# A nanobody against a putative CoA-binding protein

The starting design is a 121-residue nanobody that sits against a loop region of its target, a putative CoA-binding protein from Actinomycetota, of which this sequence may be only one domain. Every structure and outcome here is a model's prediction, untested by experiment.

Target: MDIAQIVRDTKTIAVVGASANPARPSNEVYRYLRATGDYTLYPVNPTITELDGDQAYASLADLPVVPDLVDVFRRTEELPGVLAEVLALPTRPKTLWLQEGLIDEAVAAEARAAGMSVVMDRCLKVEHARLR

Starting nanobody: EVQLVESGGGLVQAGGSLRLSCAASGRTSSIASMGWFRQAPGKERTFVARILWSSGITYYADSVKGRFTISRDNAKNTVYLQMNSLKPEDTAIYYCAAFLRRPTPTRPVYWGQGTQVTVSS

Predicted structure:
């Protein structure tokens, strides 16, 4: 698993737990990724209507495409449910990315067994910035 | 285009119940989910509840869990909000929202006109 390759090859990102609250890490990372112009972003959060002009989706199943990367900002106890949504998609995303503070070895093992790359406890903004 | 018409608002005493309805018309086959948001005087519009149209999966704001129930009738293109154990804090204009499967940047969400709910002590 090569983080640099993932960052360069990804084109579509679903941001699960996207927030309109500028104090939240998910908002900061979303704004950063959008500003790069490198990615098509899909905010996934049933409690908001839009983010930076992008319609928010209630779930991964509502997305118009299967994203290349699923970037997760959910509570640790919610990670198995997020993985269940990912595995229910018509095809598999290439990467499951668990943001800072999110470590779940069982979720990671299951996602890898399904053929996905898994990154845990890393910030996608930080890793992208290192490669610029 | 999607049009949304809310009904069922009114004045109710604390502890009482109301049922809101929102009927969708127009290009309803494009709807992925529907929900309710509310706006108290001088405050931002906030999330109340949302239902996925095909699966029926529901989401609620913490402040309403256990008291409010969202449901749908796909044949009538209608979403409902059953509001029980109402509190003065629930006083707001309640807006129905429809989310499309393929939104445009200029129209990410369709809104109804709003219906007033007033909860007296």
């Amino acid at each position: 698993m090569d983080i640099a390759q993932i960052v360069r090859d990804t084109k579509t990102i679903a941001v699960v737990g996207a927030s309109a609250n500028p104090a939240r890490p998910s908002n900061e990372v979303y704004r950063y990724l959008r500003a790069t112009g490198d990615y098509t972003l899909y905010p996934v959060n049933p409690t908001i209507t839009e983010l930076d002009g992008d319609q928010a989706y209630a779930s991964l199943a509502d997305l118009p495409v299967v994203p290349d990367l699923v970037d997760v900002f959910r509570r640790t106890e919610e990670l198995p449910g997020v993985l269940a949504e990912v595995l229910a998609l018509p095809t598999r995303p290439k990467t499951l990315w668990l943001q800072e503070g999110l470590i779940d070895e069982a979720v990671a093992a299951e996602a890898r067994a399904a053929g996905m790359s898994v990154v845990m406890d890393r910030c996608l903004k930080v890793e992208h910035a290192r490669l610029r | 285009e999607v049009q949304l018409v809310e009904s069922g608002g009114g004045l109710v005493q604390a502890g009482g119940s109301l049922r809101l309805s929102c009927a969708a018309s127009g290009r309803t086959s494009s709807i992925a989910s529907m929900g309710w948001f509310r706006q108290a005087p001088g405050k931002e519009r906030t999330f109340v509840a949302r239902i996925l149209w095909s699966s029926g999966i529901t989401y609620y704001a913490d402040s309403v869990k256990g008291r409010f129930t969202i449901s749908r009738d796909n044949a009538k293109n209608t979403v409902y909000l059953q509001m029980n154990s109402l509190k003065p804090e629930d006083t707001a204009i309640y807006y129905c929202a429809a989310f499309l499967r393929r939104p445009t940047p200029t129209r990410p969400v369709y809104w109804g006109q709003g219906t007033q709910v007033t909860v007296s002590s």

Residues are numbered sequentially along each chain, not by an antibody scheme. The nanobody surrounds the target's Thr49 with framework residues Phe37 and Trp111 and CDR3 residues Phe99 and Val109, while framework Phe47 covers the target's Pro46 and Thr47. In CDR2, Tyr59 rests on Pro46, and Arg50 lies against Pro46 and Ala58, hydrogen bonding to the target backbone at Pro46 and Ala56. The target's Gln55 meets CDR3, touching Phe99 and Pro108 and hydrogen bonding to the backbone of Leu100.

Each trial modifies the best design so far, which I call the parent.

## Trial 1: Ala32→Gly, Leu100→Val, Val109→Asn

With Ala32→Gly in CDR1 and Leu100→Val and Val109→Asn in CDR3, the nanobody is predicted to bind far less well than the parent. The model cannot place it reliably, so we have only the old contacts to reason from.

Ala32 just grazes the target's Asp62, and Leu100 bonds to the target's Gln55 through its backbone, which valine also has. Val109 lies on the target's Thr49, where asparagine would put a polar amide into a largely hydrophobic cluster. That seems the likeliest problem, though this trial cannot separate the three.

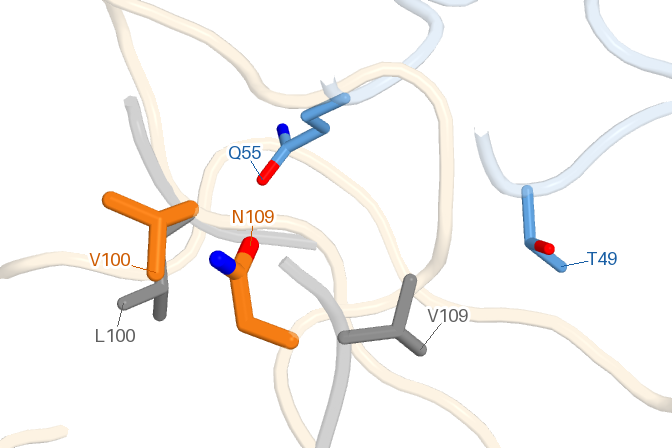
Leu100→Val and Val109→Asn overlaid on the parent's pose near target Thr49 and Gln55, with old side chains gray, new ones orange and target residues blue. Here and below, any dashes link polar atoms that lie close in one sampled model; the text counts only contacts that most of the models share.

## Trial 2: Leu52→Arg, Ser55→Thr, Pro108→Tyr

With Leu52→Arg and Ser55→Thr in CDR2 and Pro108→Tyr in CDR3, predicted affinity falls, and the variant's position is uncertain.

In the parent, Leu52 brushes the target's Ala58, Ser59 and Asp62, the binder's Ser55 has no consistent partner, and Pro108 lies against the target's Gln55. Arginine might in principle pair with Asp62, but nothing shows that it does. Tyrosine adds bulk and removes proline's restraint on the backbone, either of which could unsettle CDR3. The starting design remains the parent.

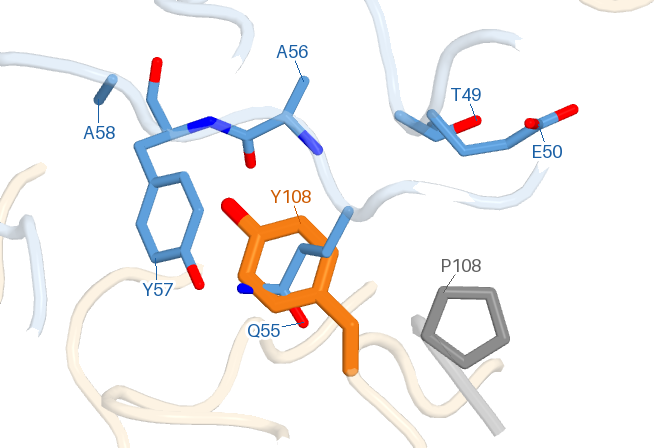
Pro108→Tyr overlaid on the parent's pose, with target residues including Thr49, Gln55 and Tyr57.

## Trial 3: Ser54→Arg, Leu100→Val, Arg107→Gly

According to the structural model, Ser54→Arg in CDR2 with Leu100→Val and Arg107→Gly in CDR3 greatly increases binding. All three are carried forward into the new parent.

The binder's position 54 makes no lasting contact before or after, and Val100 keeps the backbone hydrogen bond to the target's Gln55. The visible change is at 107, where arginine had no regular partner and glycine forms a main-chain hydrogen bond with the backbone of the target's Gly53. Elsewhere, the binder's Arg50 gains a bond to the Ile48 backbone, Arg101 a salt bridge with Asp62, and Arg102 a bond to Gln55.

Glycine's small size and conformational freedom may let CDR3 settle closer to the target, but no substitution here can take the credit alone.

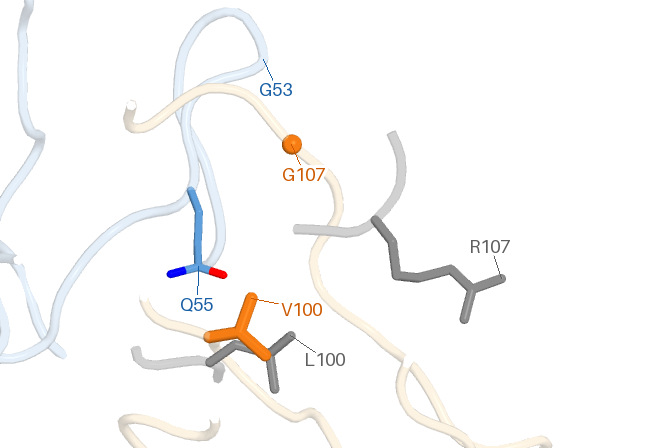
Leu100→Val and Arg107→Gly beside target Gly53 and Gln55.

## Trial 4: Val109→Asn

When introduced alone into this parent, Val109→Asn severely impairs predicted binding.

Asparagine finds a hydrogen bond to the backbone of the target's Thr49, but it replaces valine's packing against that residue, and the bond between the binder's Gly107 and the target's Gly53 disappears. I infer that the nonpolar fit, perhaps by helping to seat CDR3, is worth more than the new bond. An amide must also shed water to enter an interface, so one hydrogen bond need not be a net gain. Valine stays.

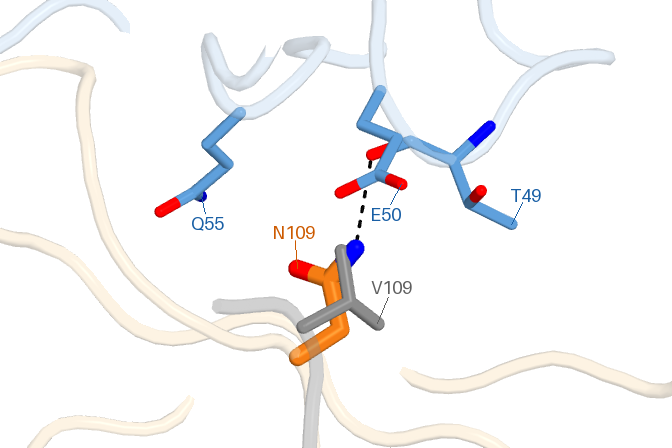
Val109→Asn with target Thr49, Glu50 and Gln55.

## Trial 5: Tyr59→Thr, Phe99→Ile, Arg102→Ile

The variant combining Tyr59→Thr, Phe99→Ile and Arg102→Ile comes out as strongly affinity-lowering in the model, with no dependable binding orientation.

All three residues work at the parent's interface. Tyr59 covers the target's Pro46 and Ala58, Phe99 spans Thr49 and Gln55, and Arg102 hydrogen bonds to Gln55. Shorter, branched side chains would struggle to cover what the rings do, and isoleucine has no polar group to replace arginine's. Any of these losses could matter, and the set is dropped.

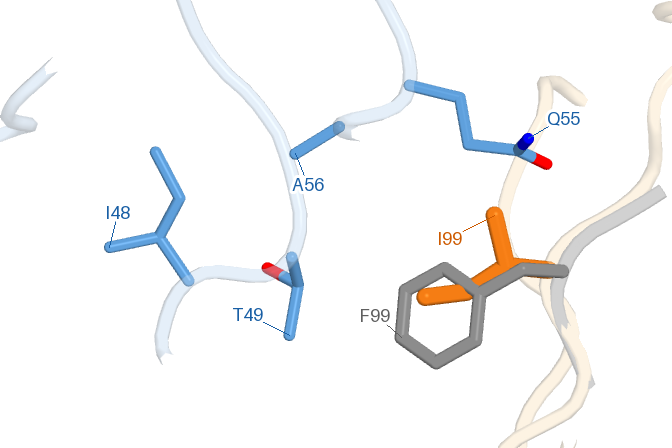
Phe99→Ile overlaid on the parent's pose near target Ile48, Thr49, Gln55 and Ala56.

## Trial 6: Tyr59→Leu, Val100→Arg, Thr106→Ser

This nanobody, carrying Tyr59→Leu, Val100→Arg and Thr106→Ser, is expected to underperform the parent by a wide margin. No convincing complex emerges.

Leucine is hydrophobic but lacks the flat face that Tyr59 offers the target's Pro46 and Ala58. Arginine puts a long, charged side chain where the binder's backbone bonds to the target's Gln55. Serine looks mildest, retaining a hydroxyl that could preserve Thr106's hydrogen bond to the target's Asp54. Their separate costs are unknown, and none is kept.

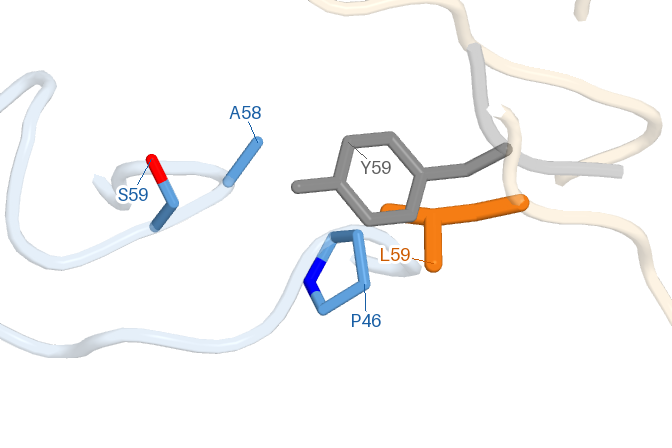
Tyr59→Leu beside target Pro46, Ala58 and Ser59.

## Trial 7: Arg50→Ala

As long as it includes Arg50→Ala, the nanobody is predicted to fall far short of the parent, and its placement becomes unreliable.

The parent's Arg50 lies along the target's Pro46 and Ala58 and hydrogen bonds to the backbone at Pro46, Ile48 and Ala56. A guanidinium group suits such a loop because it can donate to several carbonyls at once. Alanine offers neither donors nor reach, and since it is the only change, the arginine looks like an anchor. It is retained.

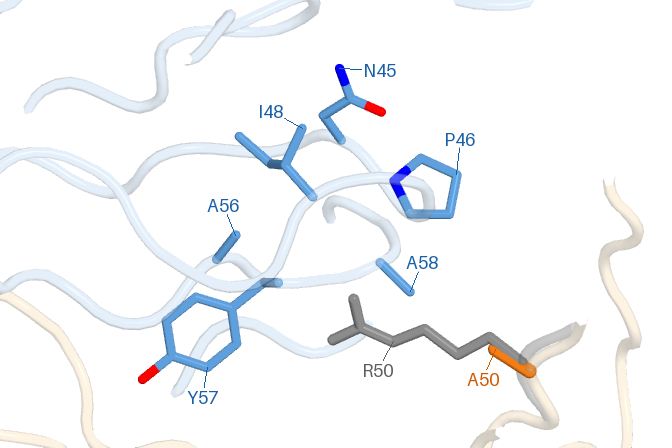
Arg50→Ala overlaid on the parent's pose, with target residues including Pro46, Ile48, Ala56 and Ala58.

## Trial 8: Val100→Leu, Pro105→Lys, Thr106→Val

With Val100→Leu, Pro105→Lys and Thr106→Val, computed affinity drops sharply, and the model settles on no clear arrangement.

Leucine at 100 made the backbone bond to the target's Gln55 in the starting design, so I suspect the other two more. Pro105 nestles against the target's Thr40, Tyr42 and Asp54, with a main-chain bond to Gln55, and lysine would swap that compact ring for a flexible, charged chain. Valine mimics Thr106's shape but lacks a hydroxyl for Asp54. The parent stands.

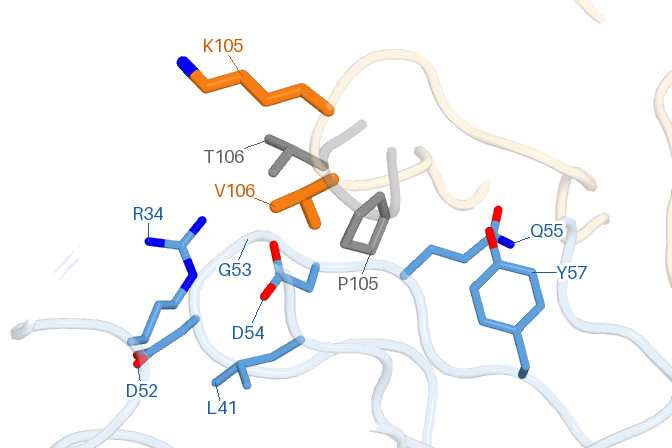
Pro105→Lys and Thr106→Val overlaid on the parent's pose near target Leu41, Asp54, Gln55 and Tyr57.

## Trial 9: Arg50→Trp

According to the model, Arg50→Trp greatly decreases binding, leaving the nanobody without a trustworthy position.

Tryptophan has plenty of surface for the target's Pro46 and Ala58, but its rigid, uncharged ring is unlikely to reproduce arginine's bonds along the target backbone. With both a small and a large replacement faring badly, the position appears to need arginine's reach and polar tip rather than bulk. Arg50 stays.

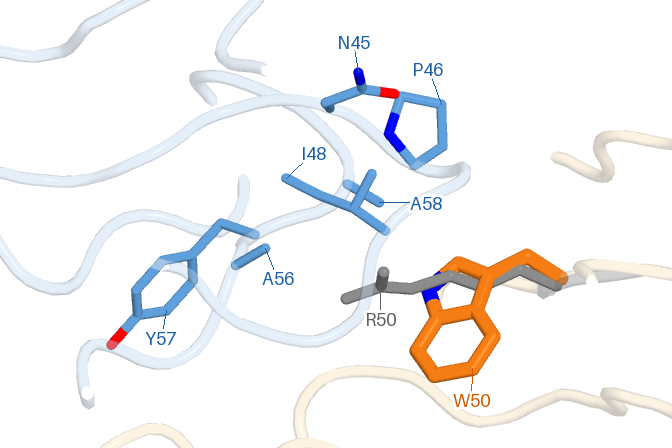
Arg50→Trp overlaid on the parent's pose among target residues including Pro46, Ile48, Ala56 and Ala58.

## Trial 10: Ala32→Gly

Introduced by itself, Ala32→Gly improves predicted binding, and this variant becomes the parent.

The binder's residue 32 only skims the target's Asp62 either way, so its own contacts do not explain the gain. The binder's Arg50, however, gives up Pro46 and its bond to the Ile48 backbone, and forms a salt bridge with Asp62. In CDR3, Thr104 now meets the target's Thr40, and Pro105 reaches Tyr57. Removing the methyl group may give the loops room to adjust.

This substitution was also part of trial 1, a reminder that a group's result says little about each member.

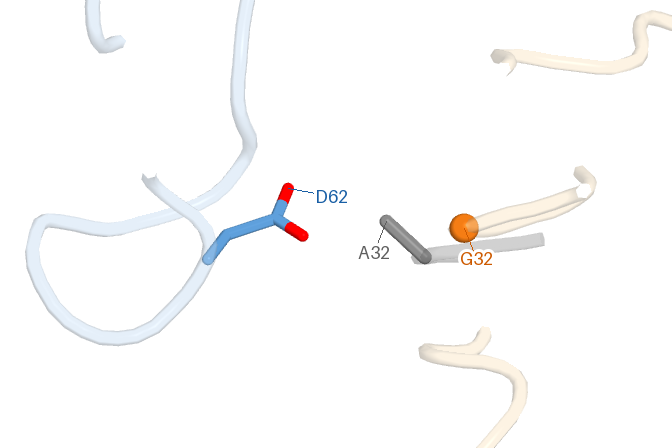
Ala32→Gly beside target Asp62.

## Trial 11: Val100→Thr

The Val100→Thr variant is modelled as strongly affinity-lowering, and it cannot be positioned with confidence.

Val100 bonds to the target's Gln55 through its backbone, which threonine shares, so the contacts do not account for this. The side chains are almost the same shape, with a hydroxyl replacing a methyl. Since both leucine and valine have supported a bound structure, a nonpolar group here may help hold CDR3 in shape. Valine is kept.

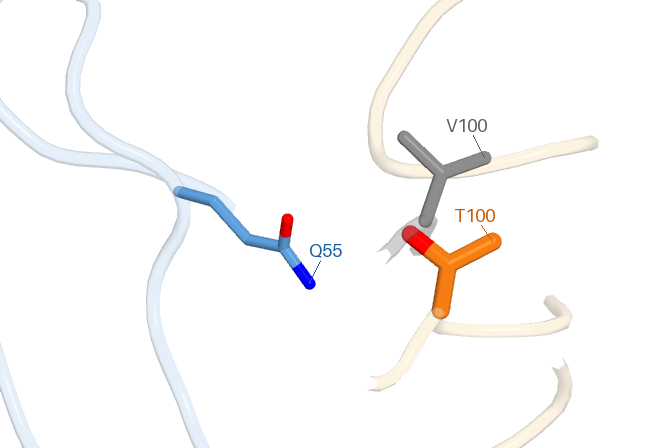
Val100→Thr beside target Gln55.

## Trial 12: Thr106→Pro, Pro108→Lys, Val109→Asn

Carrying Thr106→Pro, Pro108→Lys and Val109→Asn, the nanobody is predicted to lag far behind the parent, with no well-defined complex.

Proline cannot donate Thr106's hydrogen bond to the target's Asp54. Pro108 is by now only in light contact with the target's Gln55, though it may still shape the loop. Val109 lies against both Thr49 and Gln55, and asparagine there was already costly in trial 4, so it might suffice to explain the result. None is carried forward.

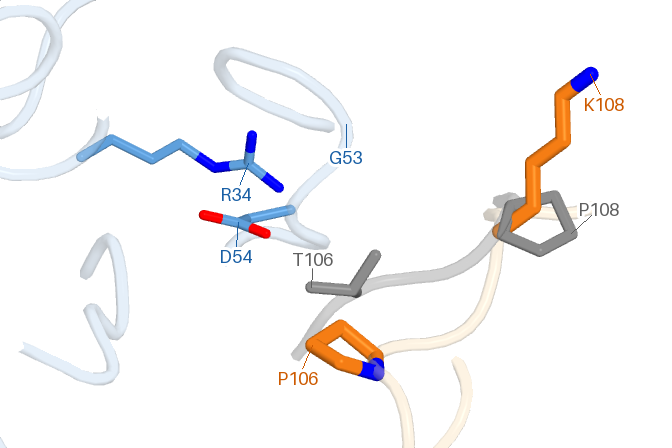
Thr106→Pro and Pro108→Lys overlaid on the parent's pose near target Arg34, Gly53 and Asp54.

## Trial 13: Val109→Asn

With Val109→Asn as the sole change to the Gly32 parent, the nanobody is expected to bind much more weakly.

Valine's fit against the target's Thr49 and Gln55 is at stake, and this time the model offers no credible structure in which to inspect the asparagine. The same penalty in two parents strengthens the case for a nonpolar side chain, and Val109 remains.

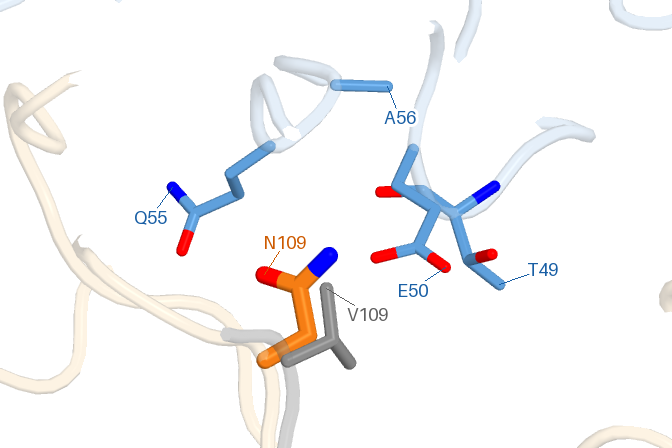
Val109→Asn overlaid on the parent's pose near target Thr49, Glu50, Gln55 and Ala56.

## Trial 14: Thr106→Pro

With Thr106→Pro alone, predicted affinity falls steeply.

The hydrogen bond to the target's Asp54 gives way to glancing contacts with Leu41, Tyr42, Gln55 and Tyr57. The neighbours suffer too: the binder's Thr104 leaves Thr40, and Pro105 loses Tyr42 and Asp54. A new bond from the Gly107 backbone to Gln55 evidently does not compensate. Proline removes a donor and restricts the backbone, and either could displace this stretch of CDR3. Threonine stays.

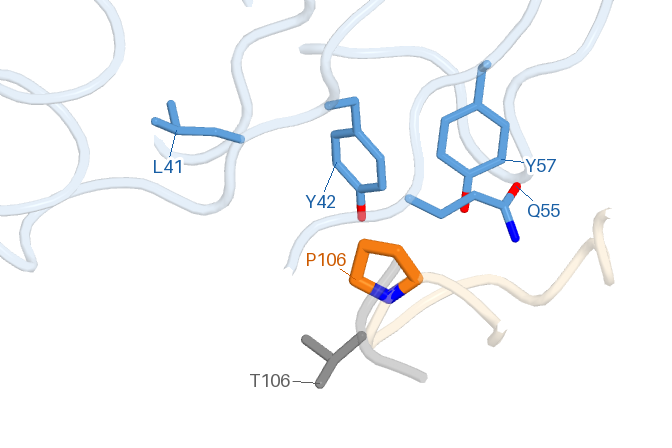
Thr106→Pro with the parent overlaid on the variant's pose, beside target Leu41, Tyr42, Gln55 and Tyr57.

## Trial 15: Leu52→Arg, Tyr59→Leu, Arg102→Leu

According to the model, Leu52→Arg, Tyr59→Leu and Arg102→Leu together weaken binding greatly and leave the binding mode unresolved.

Leu52 now rests against the target's Asp62. Arginine would complement that charge, but the binder's Arg50 already pairs with it, and another might crowd the site. Leucine at 59 again removes the ring over the target's Pro46 and Ala58, while Arg102 has only slight contact with Gln55, Tyr57 and Pro64 to lose. The causes cannot be separated, and the parent is unchanged.

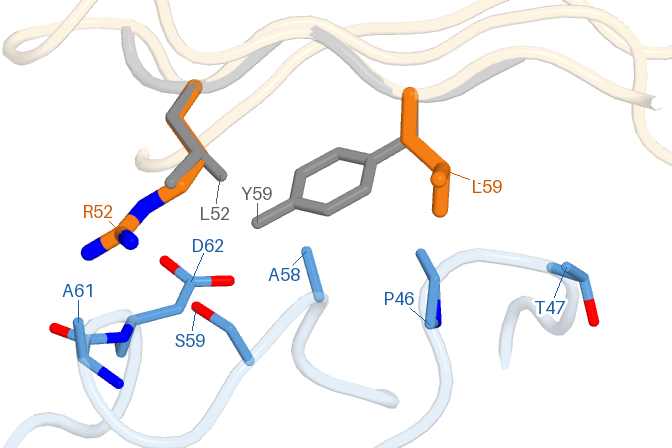
Leu52→Arg and Tyr59→Leu overlaid on the parent's pose near target Pro46, Ala58, Ser59 and Asp62.

## The final design and what the target wants

The best design is that of trial 10, carrying Ala32→Gly, Ser54→Arg, Leu100→Val and Arg107→Gly. It is predicted to bind far better than the start, with a confidently modelled interface.

Final nanobody: EVQLVESGGGLVQAGGSLRLSCAASGRTSSIGSMGWFRQAPGKERTFVARILWRSGITYYADSVKGRFTISRDNAKNTVYLQMNSLKPEDTAIYYCAAFVRRPTPTGPVYWGQGTQVTVSS

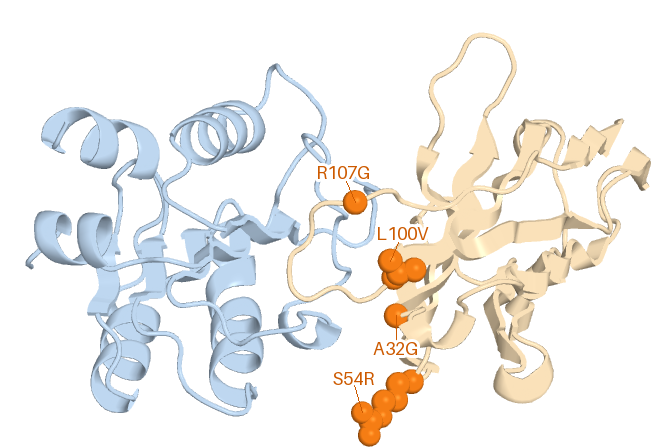
The final complex, with the target pale blue, the binder pale orange and side chains that differ from the start as orange spheres.

The predictions favor a hydrophobic collar around the target's Thr49, made of the binder's Phe37, Phe99, Val109 and Trp111, with Phe47 and Tyr59 over the target's Pro46. Of these, only Val109 is tested alone, so the case for the rings rests on contacts and grouped substitutions. The binder's position 50 is best served by arginine, which bonds to the target's Ala56 backbone and pairs with Asp62, helped indirectly, it seems, by glycine at 32.

In CDR3, the predictions favor a loop whose backbone can reach the target: Val100 and Pro105 bond to Gln55, Pro103 to Tyr42, and Gly107 to Gly53. That goes with a nonpolar side chain at 100, a compact proline at 105, threonine at 106 for the target's Asp54, and glycine at 107, although the glycine's benefit is never isolated.

The clearest things to avoid are asparagine at 109, threonine at 100, proline at 106, and alanine or tryptophan at 50. In these predictions, a new hydrogen bond does not pay for disturbing the packing around it.